The target is an ImmA/IrrE family metallo-endopeptidase from Bacilli: MFDGYIRKISSELNVKIAYLDLTEDDAHYLPTLDIIVVNQNLSEFEQQKAIVHELAHAALHKNEHKLYMVTSRMHRRMENEANNCLIEQLVYHYKEYTEPENANWLDFMERYDVEPEHEFIVKEVMTSAYYGSEQFISFVD

The starting design is a 64-residue minibinder: SLRARIRQAIADFVPFQARVIEENRRRGAPLGEQAFVERQIRRHLRVLRALNNAPEIDLRGASN

Computed backbone of the complex, before any changes:
Amino acid sequence: MFDGYIRKISSELNVKIAYLDLTEDDAHYLPTLDIIVVNQNLSEFEQQKAIVHELAHAALHKNEHKLYMVTSRMHRRMENEANNCLIEQLVYHYKEYTEPENANWLDFMERYDVEPEHEFIVKEVMTSAYYGSEQFISFVD
Amino acid sequence: SLRARIRQAIADFVPFQARVIEENRRRGAPLGEQAFVERQIRRHLRVLRALNNAPEIDLRGASN
Repeated sequence: MFDGYIRKISSELNVKIAYLDLTEDDAHYLPTLDIIVVNQNLSEFEQQKAIVHELAHAALHKNEHKLYMVTSRMHRRMENEANNCLIEQLVYHYKEYTEPENANWLDFMERYDVEPEHEFIVKEVMTSAYYGSEQFISFVD
Repeated sequence: SLRARIRQAIADFVPFQARVIEENRRRGAPLGEQAFVERQIRRHLRVLRALNNAPEIDLRGASN
């Protein structure tokens, strides 16, 4: 699903991806090596989502990694930023296969297994992707 | 080797995290902050365990 995107961004950032049995974690970015460790036990789709999320950290947070690891406030902020990047890529993919008349934020969130707490961001990103940023449009009330 | 490099990257971070844990306990930081740092060090330890259990590392990406 995201093979091309992952190859492009990992090449641009000079990031390598290692597959290991992390048991209960999805992935882990190691900034000093520019390596993402991803859990080999996840499905291909879940691995791709985890990799896209960690690539956002490599792009945005490489120089702030100590703060990420030791302060919960900075961690939450940086996680929100990484999740926003992931949602943007998921919406881009959804748009390629879903005409505007069939676009539905509930369908999107169910199809891509997006946590309910991201509902507002999903609606904003989908509105921008289909109609630009000029108006918000309710796809489903 | 790649395995040794990953071990070293984590080894450089774990003592720092442990010192933060000890300082948080000494100064009575909020329990949520203490639990957060403890969770992060456990994530690093899980990577080390995964390395020890893996006969080979499947590496992909830009350096192919």

The binder's two helices cover a site running from the target's acidic E24 and D25, past H28, L30 and L33, to M69 and V70. Its tail lies along the target strand carrying I17 and Y19. All structures and binding effects here are computed, not measured.

## Positions 46 and 59

What happens with R46->F/L59->Y? Predicted binding is reduced. Phenylalanine on helix 2 still touches the target's E24 but gives up arginine's salt bridges to E24 and D25. Tyrosine in the tail keeps leucine's contacts with target K16 and A18, so the lost charge is the likelier cause. The starting design stays.

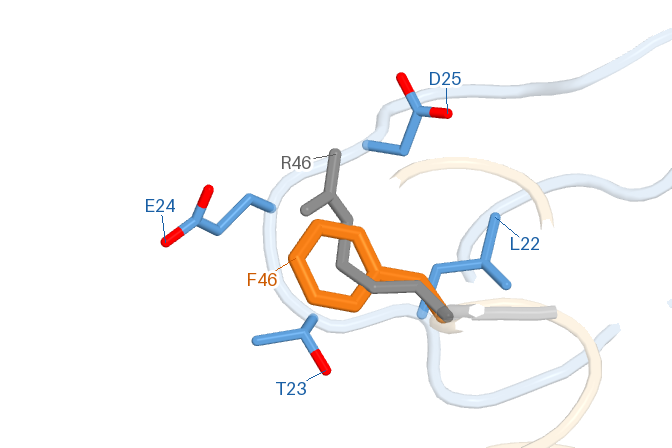
R46->F near target E24 and D25, with the old side chain gray, the new one orange and the target's residues blue. Each close-up shows one of several predicted models, with close polar atoms joined by dashes; only those that persist from model to model count as bonds in the text.

## Positions 37 and 52

How does V37->A/N52->D fare on helix 2? Predicted binding is essentially unchanged, and neither mutation is kept. Alanine loses valine's contact with target V70, while position 52 has no steady partner either way. Elsewhere, binder Q17 gains a hydrogen bond to the backbone of target M69, and binder F13 leaves target H65 and K66.

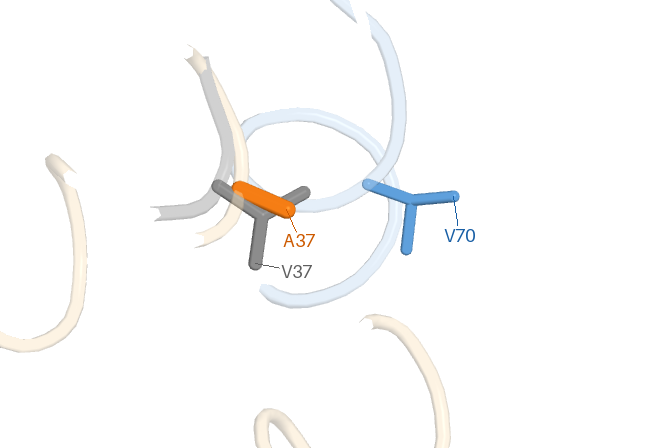
V37->A beside target V70.

## Positions 54 and 62

Does the tail take A54->P/A62->S? This design scores below the start and is dropped. Binder A54 only grazed target L20, and A62 rested against target S11. The variant cannot be placed reliably, so its contacts offer no explanation.

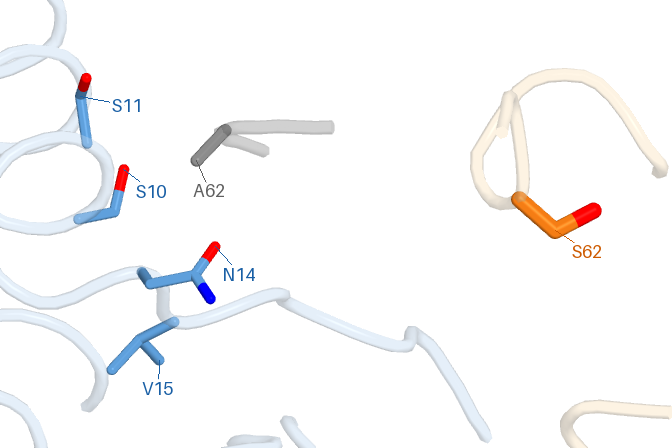
A62->S, laid onto the earlier pose, near target S10, S11, N14 and V15.

## Position 14

What does V14->S do in helix 1? Computed binding goes up sharply, making this the best design so far. Neither side chain has a steady target contact, so the effect is presumably indirect, perhaps a change in how the helices sit. Binder R5 gains a hydrogen bond to the backbone of target L33, and binder F16 and E33 reach target M69 and T71, respectively. Meanwhile, binder I6 loses target L33, and F13 loses target H65 and K66.

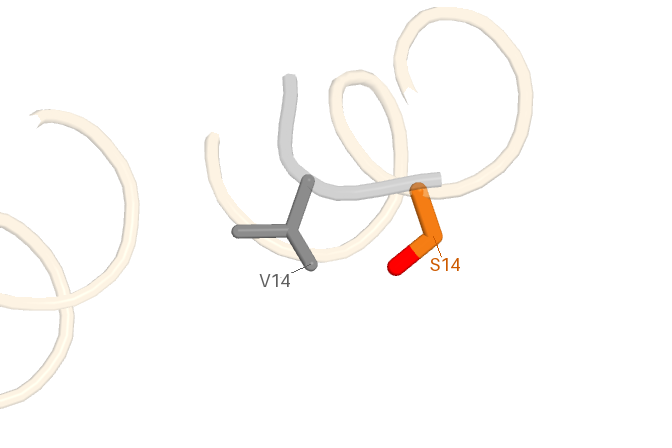
V14->S, with no target residue close enough to be drawn.

## Positions 51 and 58

What about L51->I/D58->F? It scores about level with the best design so far and is not kept. Isoleucine on helix 2 meets the same hydrophobic target residues as leucine: L20, I35 and V37. In the tail, phenylalanine only brushes the target strand, and position 58 loses its backbone hydrogen bond with target Y19, at no evident net cost.

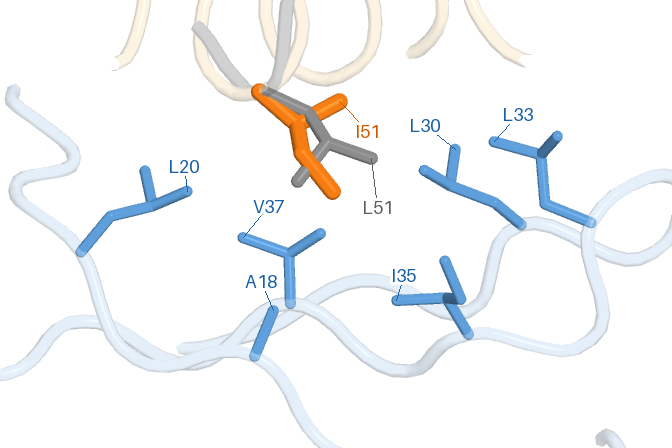
L51->I among target L20, I35 and V37.

## Position 5

How does helix 1 respond to R5->N? The predicted effect is neutral, and arginine stays. The shorter asparagine hardly reaches target L33, which arginine both leaned on and hydrogen-bonded through the backbone. That contact appears dispensable.

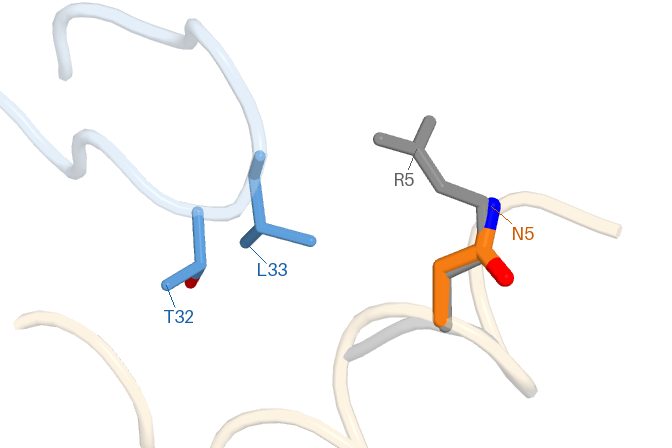
R5->N near target T32 and L33.

## Position 62

What comes of A62->D in the tail? Computed binding holds steady, and the mutation is left behind. A negative charge might pair with the target's K16, but aspartate, like alanine, only skims that lysine.

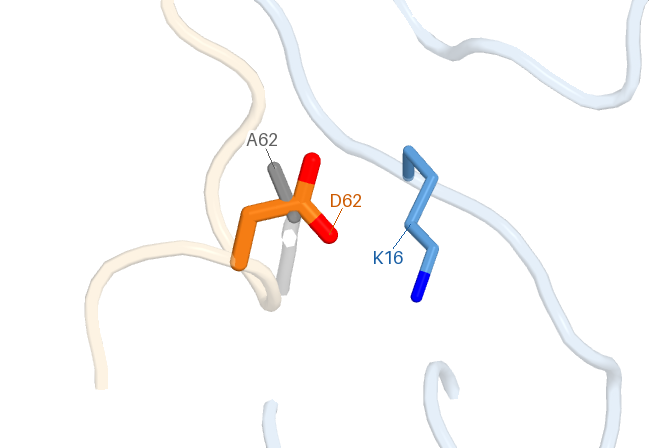
A62->D beside target K16.

## Positions 36 and 51

How does F36->M/L51->Y work out on helix 2? By the score it is inferior, so it is set aside. Methionine retains target S72 and H75 but loses T71, and binder E33 loses its hydrogen bonds to target S72. Tyrosine adds target A18 and L33 to leucine's contacts. The extra reach brings no net benefit, though either mutation could be responsible for the drop.

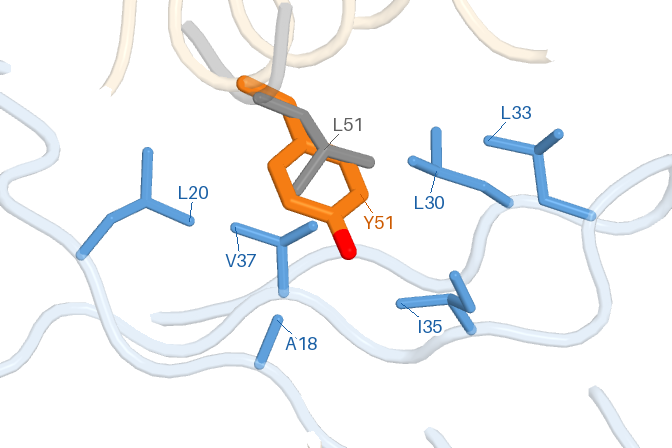
L51->Y among target A18, L20, L33, I35 and V37.

## Positions 37 and 62

What follows from V37->A/A62->G? Predicted binding is improved, and both mutations carry forward. This time alanine keeps the contact with target V70, which binder F36 now touches too. Glycine trades a glancing contact with target K16 for a backbone hydrogen bond with target V15. Its flexibility may help the tail pair with the strand, but the two mutations cannot be separated here.

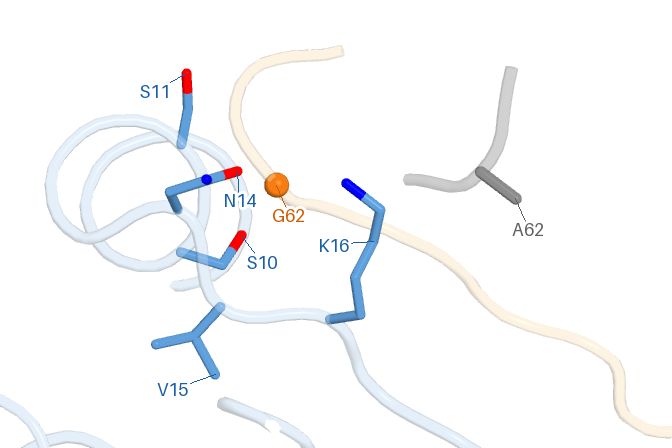
A62->G near target N14, V15 and K16, with the old binder laid onto the new pose.

## A charge swap at position 5

Does R5->E make a difference? Predicted binding hardly moves, so arginine remains. Like asparagine, glutamate loses the hydrogen bond to the backbone of target L33 and only grazes that residue. Position 5 seems indifferent to charge.

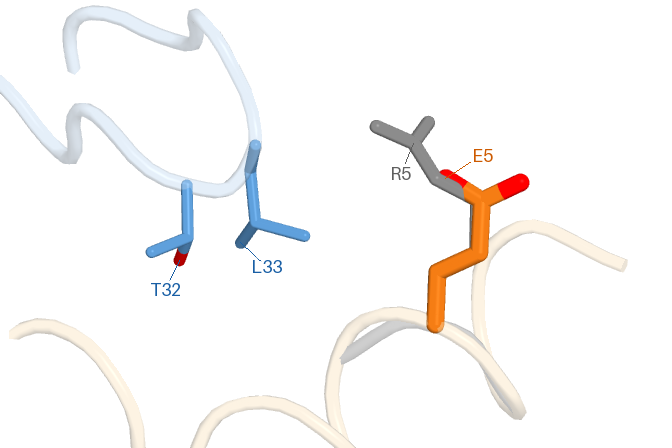
R5->E near target T32 and L33.

## Positions 51 and 54

What is the effect of L51->R/A54->Y? Computed binding goes down steeply, and the pair is discarded. Binder L51 sat against target I35 and V37, while A54 just brushed target L20. A charge plausibly suits that hydrophobic patch poorly, but the variant's placement is uncertain and the bulky tyrosine may also contribute.

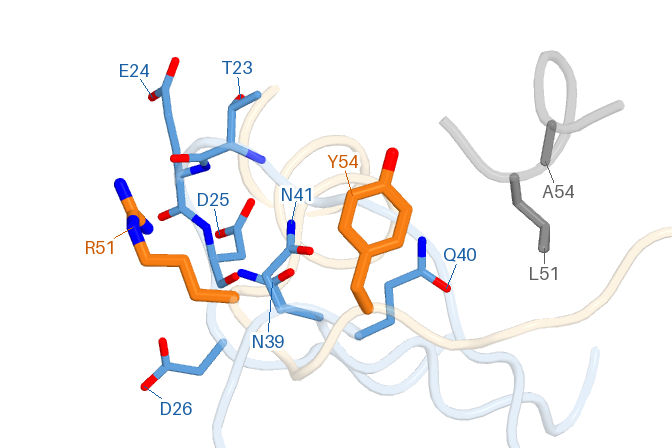
L51->R/A54->Y, laid onto the earlier pose, near target E24, D25 and N39.

## Position 63

How does S63->P do near the tail's tip? It scores about the same as the best design so far and is not adopted. Serine hydrogen-bonds to target N14 through both backbone and side chain. Proline keeps the contact without those bonds, suggesting they add little.

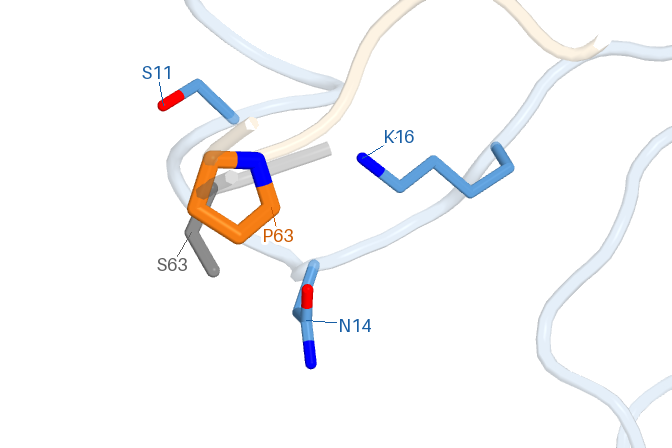
S63->P near target S11, N14 and K16.

## Positions 13 and 60

Where does F13->I/R60->Q lead? It scores above the best design so far and takes its place. Isoleucine in helix 1 gives up phenylalanine's contact with target M69. Glutamine in the tail preserves arginine's backbone hydrogen bond with target I17 and its contact with Y19. Elsewhere, binder E23 gains a salt bridge with target K66, which may explain the gain, though neither mutation can be credited alone.

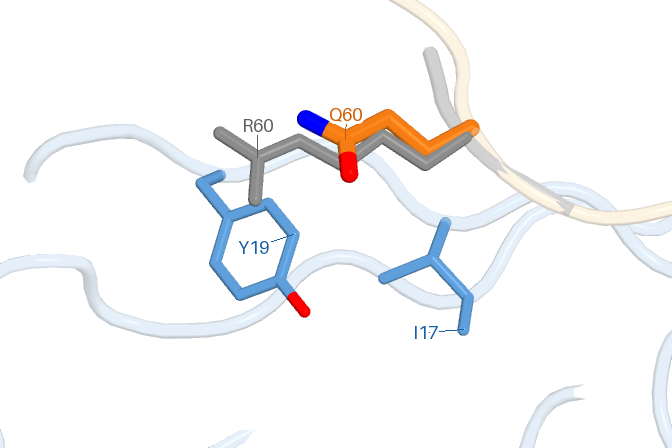
R60->Q beside target I17 and Y19.

## Positions 2 and 6

What does L2->S/I6->A do at the start of helix 1? The predicted effect is negative, and both are dropped. Old and new side chains alike make only faint contact around target L33 and I35. However, binder L51 loses target V37 and binder L59 loses target I35, so the larger side chains may have supported neighbouring parts of the binder.

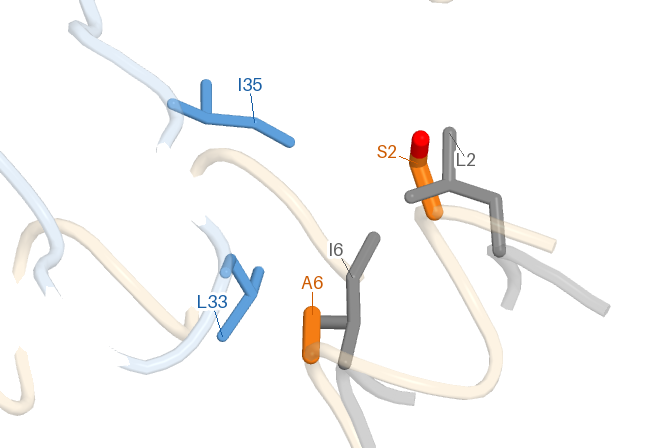
L2->S/I6->A near target L33 and I35.

## Positions 16 and 51

How about F16->Y/L51->Q? It scores far below the best design so far and is rejected. Binder F16 lay against target K66, and L51 against target I35 and V37. The variant has no dependable modelled position. A polar residue at 51 is a reasonable suspect, as with arginine, but tyrosine's share is unknown.

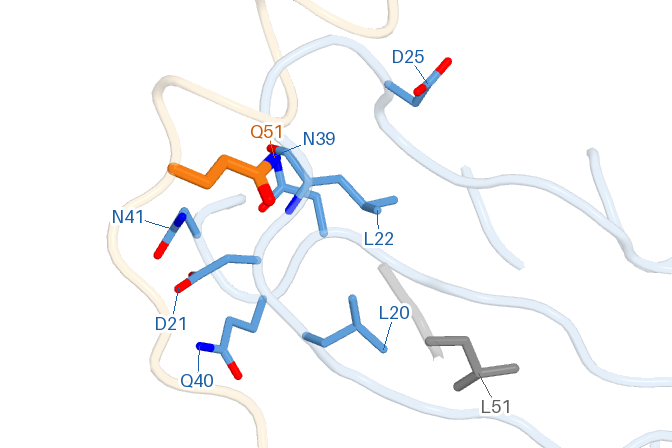
L51->Q, laid onto the earlier pose, near target L20, L22 and N39.

## Position 43

What happens to helix 2 with R43->P? Predicted binding is greatly reduced, so arginine stays. It formed a salt bridge with target D25, hydrogen-bonded to the backbone of A27 and rested on H28. Proline only skims D25 and H28. It probably also distorts the helix, since contacts with target K66, M69 and V70 disappear elsewhere.

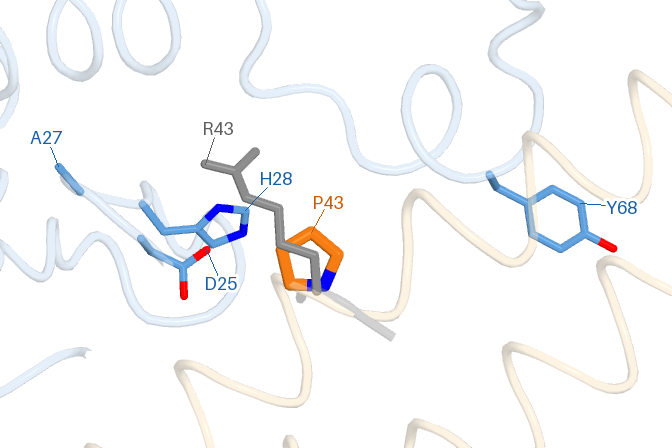
R43->P near target D25, A27 and H28.

## The best design and what the target wants

The best design overall carries F13->I/V14->S/V37->A/R60->Q/A62->G and scores far above the start, with a confidently modelled interface: SLRARIRQAIADISPFQARVIEENRRRGAPLGEQAFAERQIRRHLRVLRALNNAPEIDLQGGSN

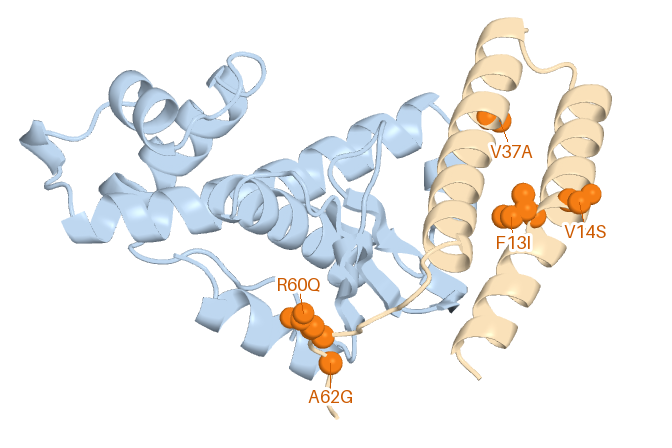
The final complex, with the target pale blue, the binder pale orange and side chains that differ from the start as orange spheres.

The predictions favor an interface carried by helix 2. Arginines at binder positions 43 and 46 meet the target's acidic E24 and D25, while a leucine-sized hydrophobic residue at 51 covers target I35 and V37. Binder F36 lies across target V70, T71, S72 and H75, with room for a small alanine at 37. Binder H44 hydrogen-bonds to target H28, and binder E23 pairs with target K66, though neither position was varied.

In the tail, the predictions favor backbone pairing with target I17 and V15, made here by glutamine at 60 and glycine at 62. Serine is preferred over valine at binder position 14 despite making no steady contact, while positions 5 and 63 tolerate the substitutions tried.

The clearest thing to avoid is proline at 43. Paired mutations also argue, less directly, against removing the charge at 46, putting polar or bulky residues at 51, and shrinking the hydrophobic side chains at 2 and 6.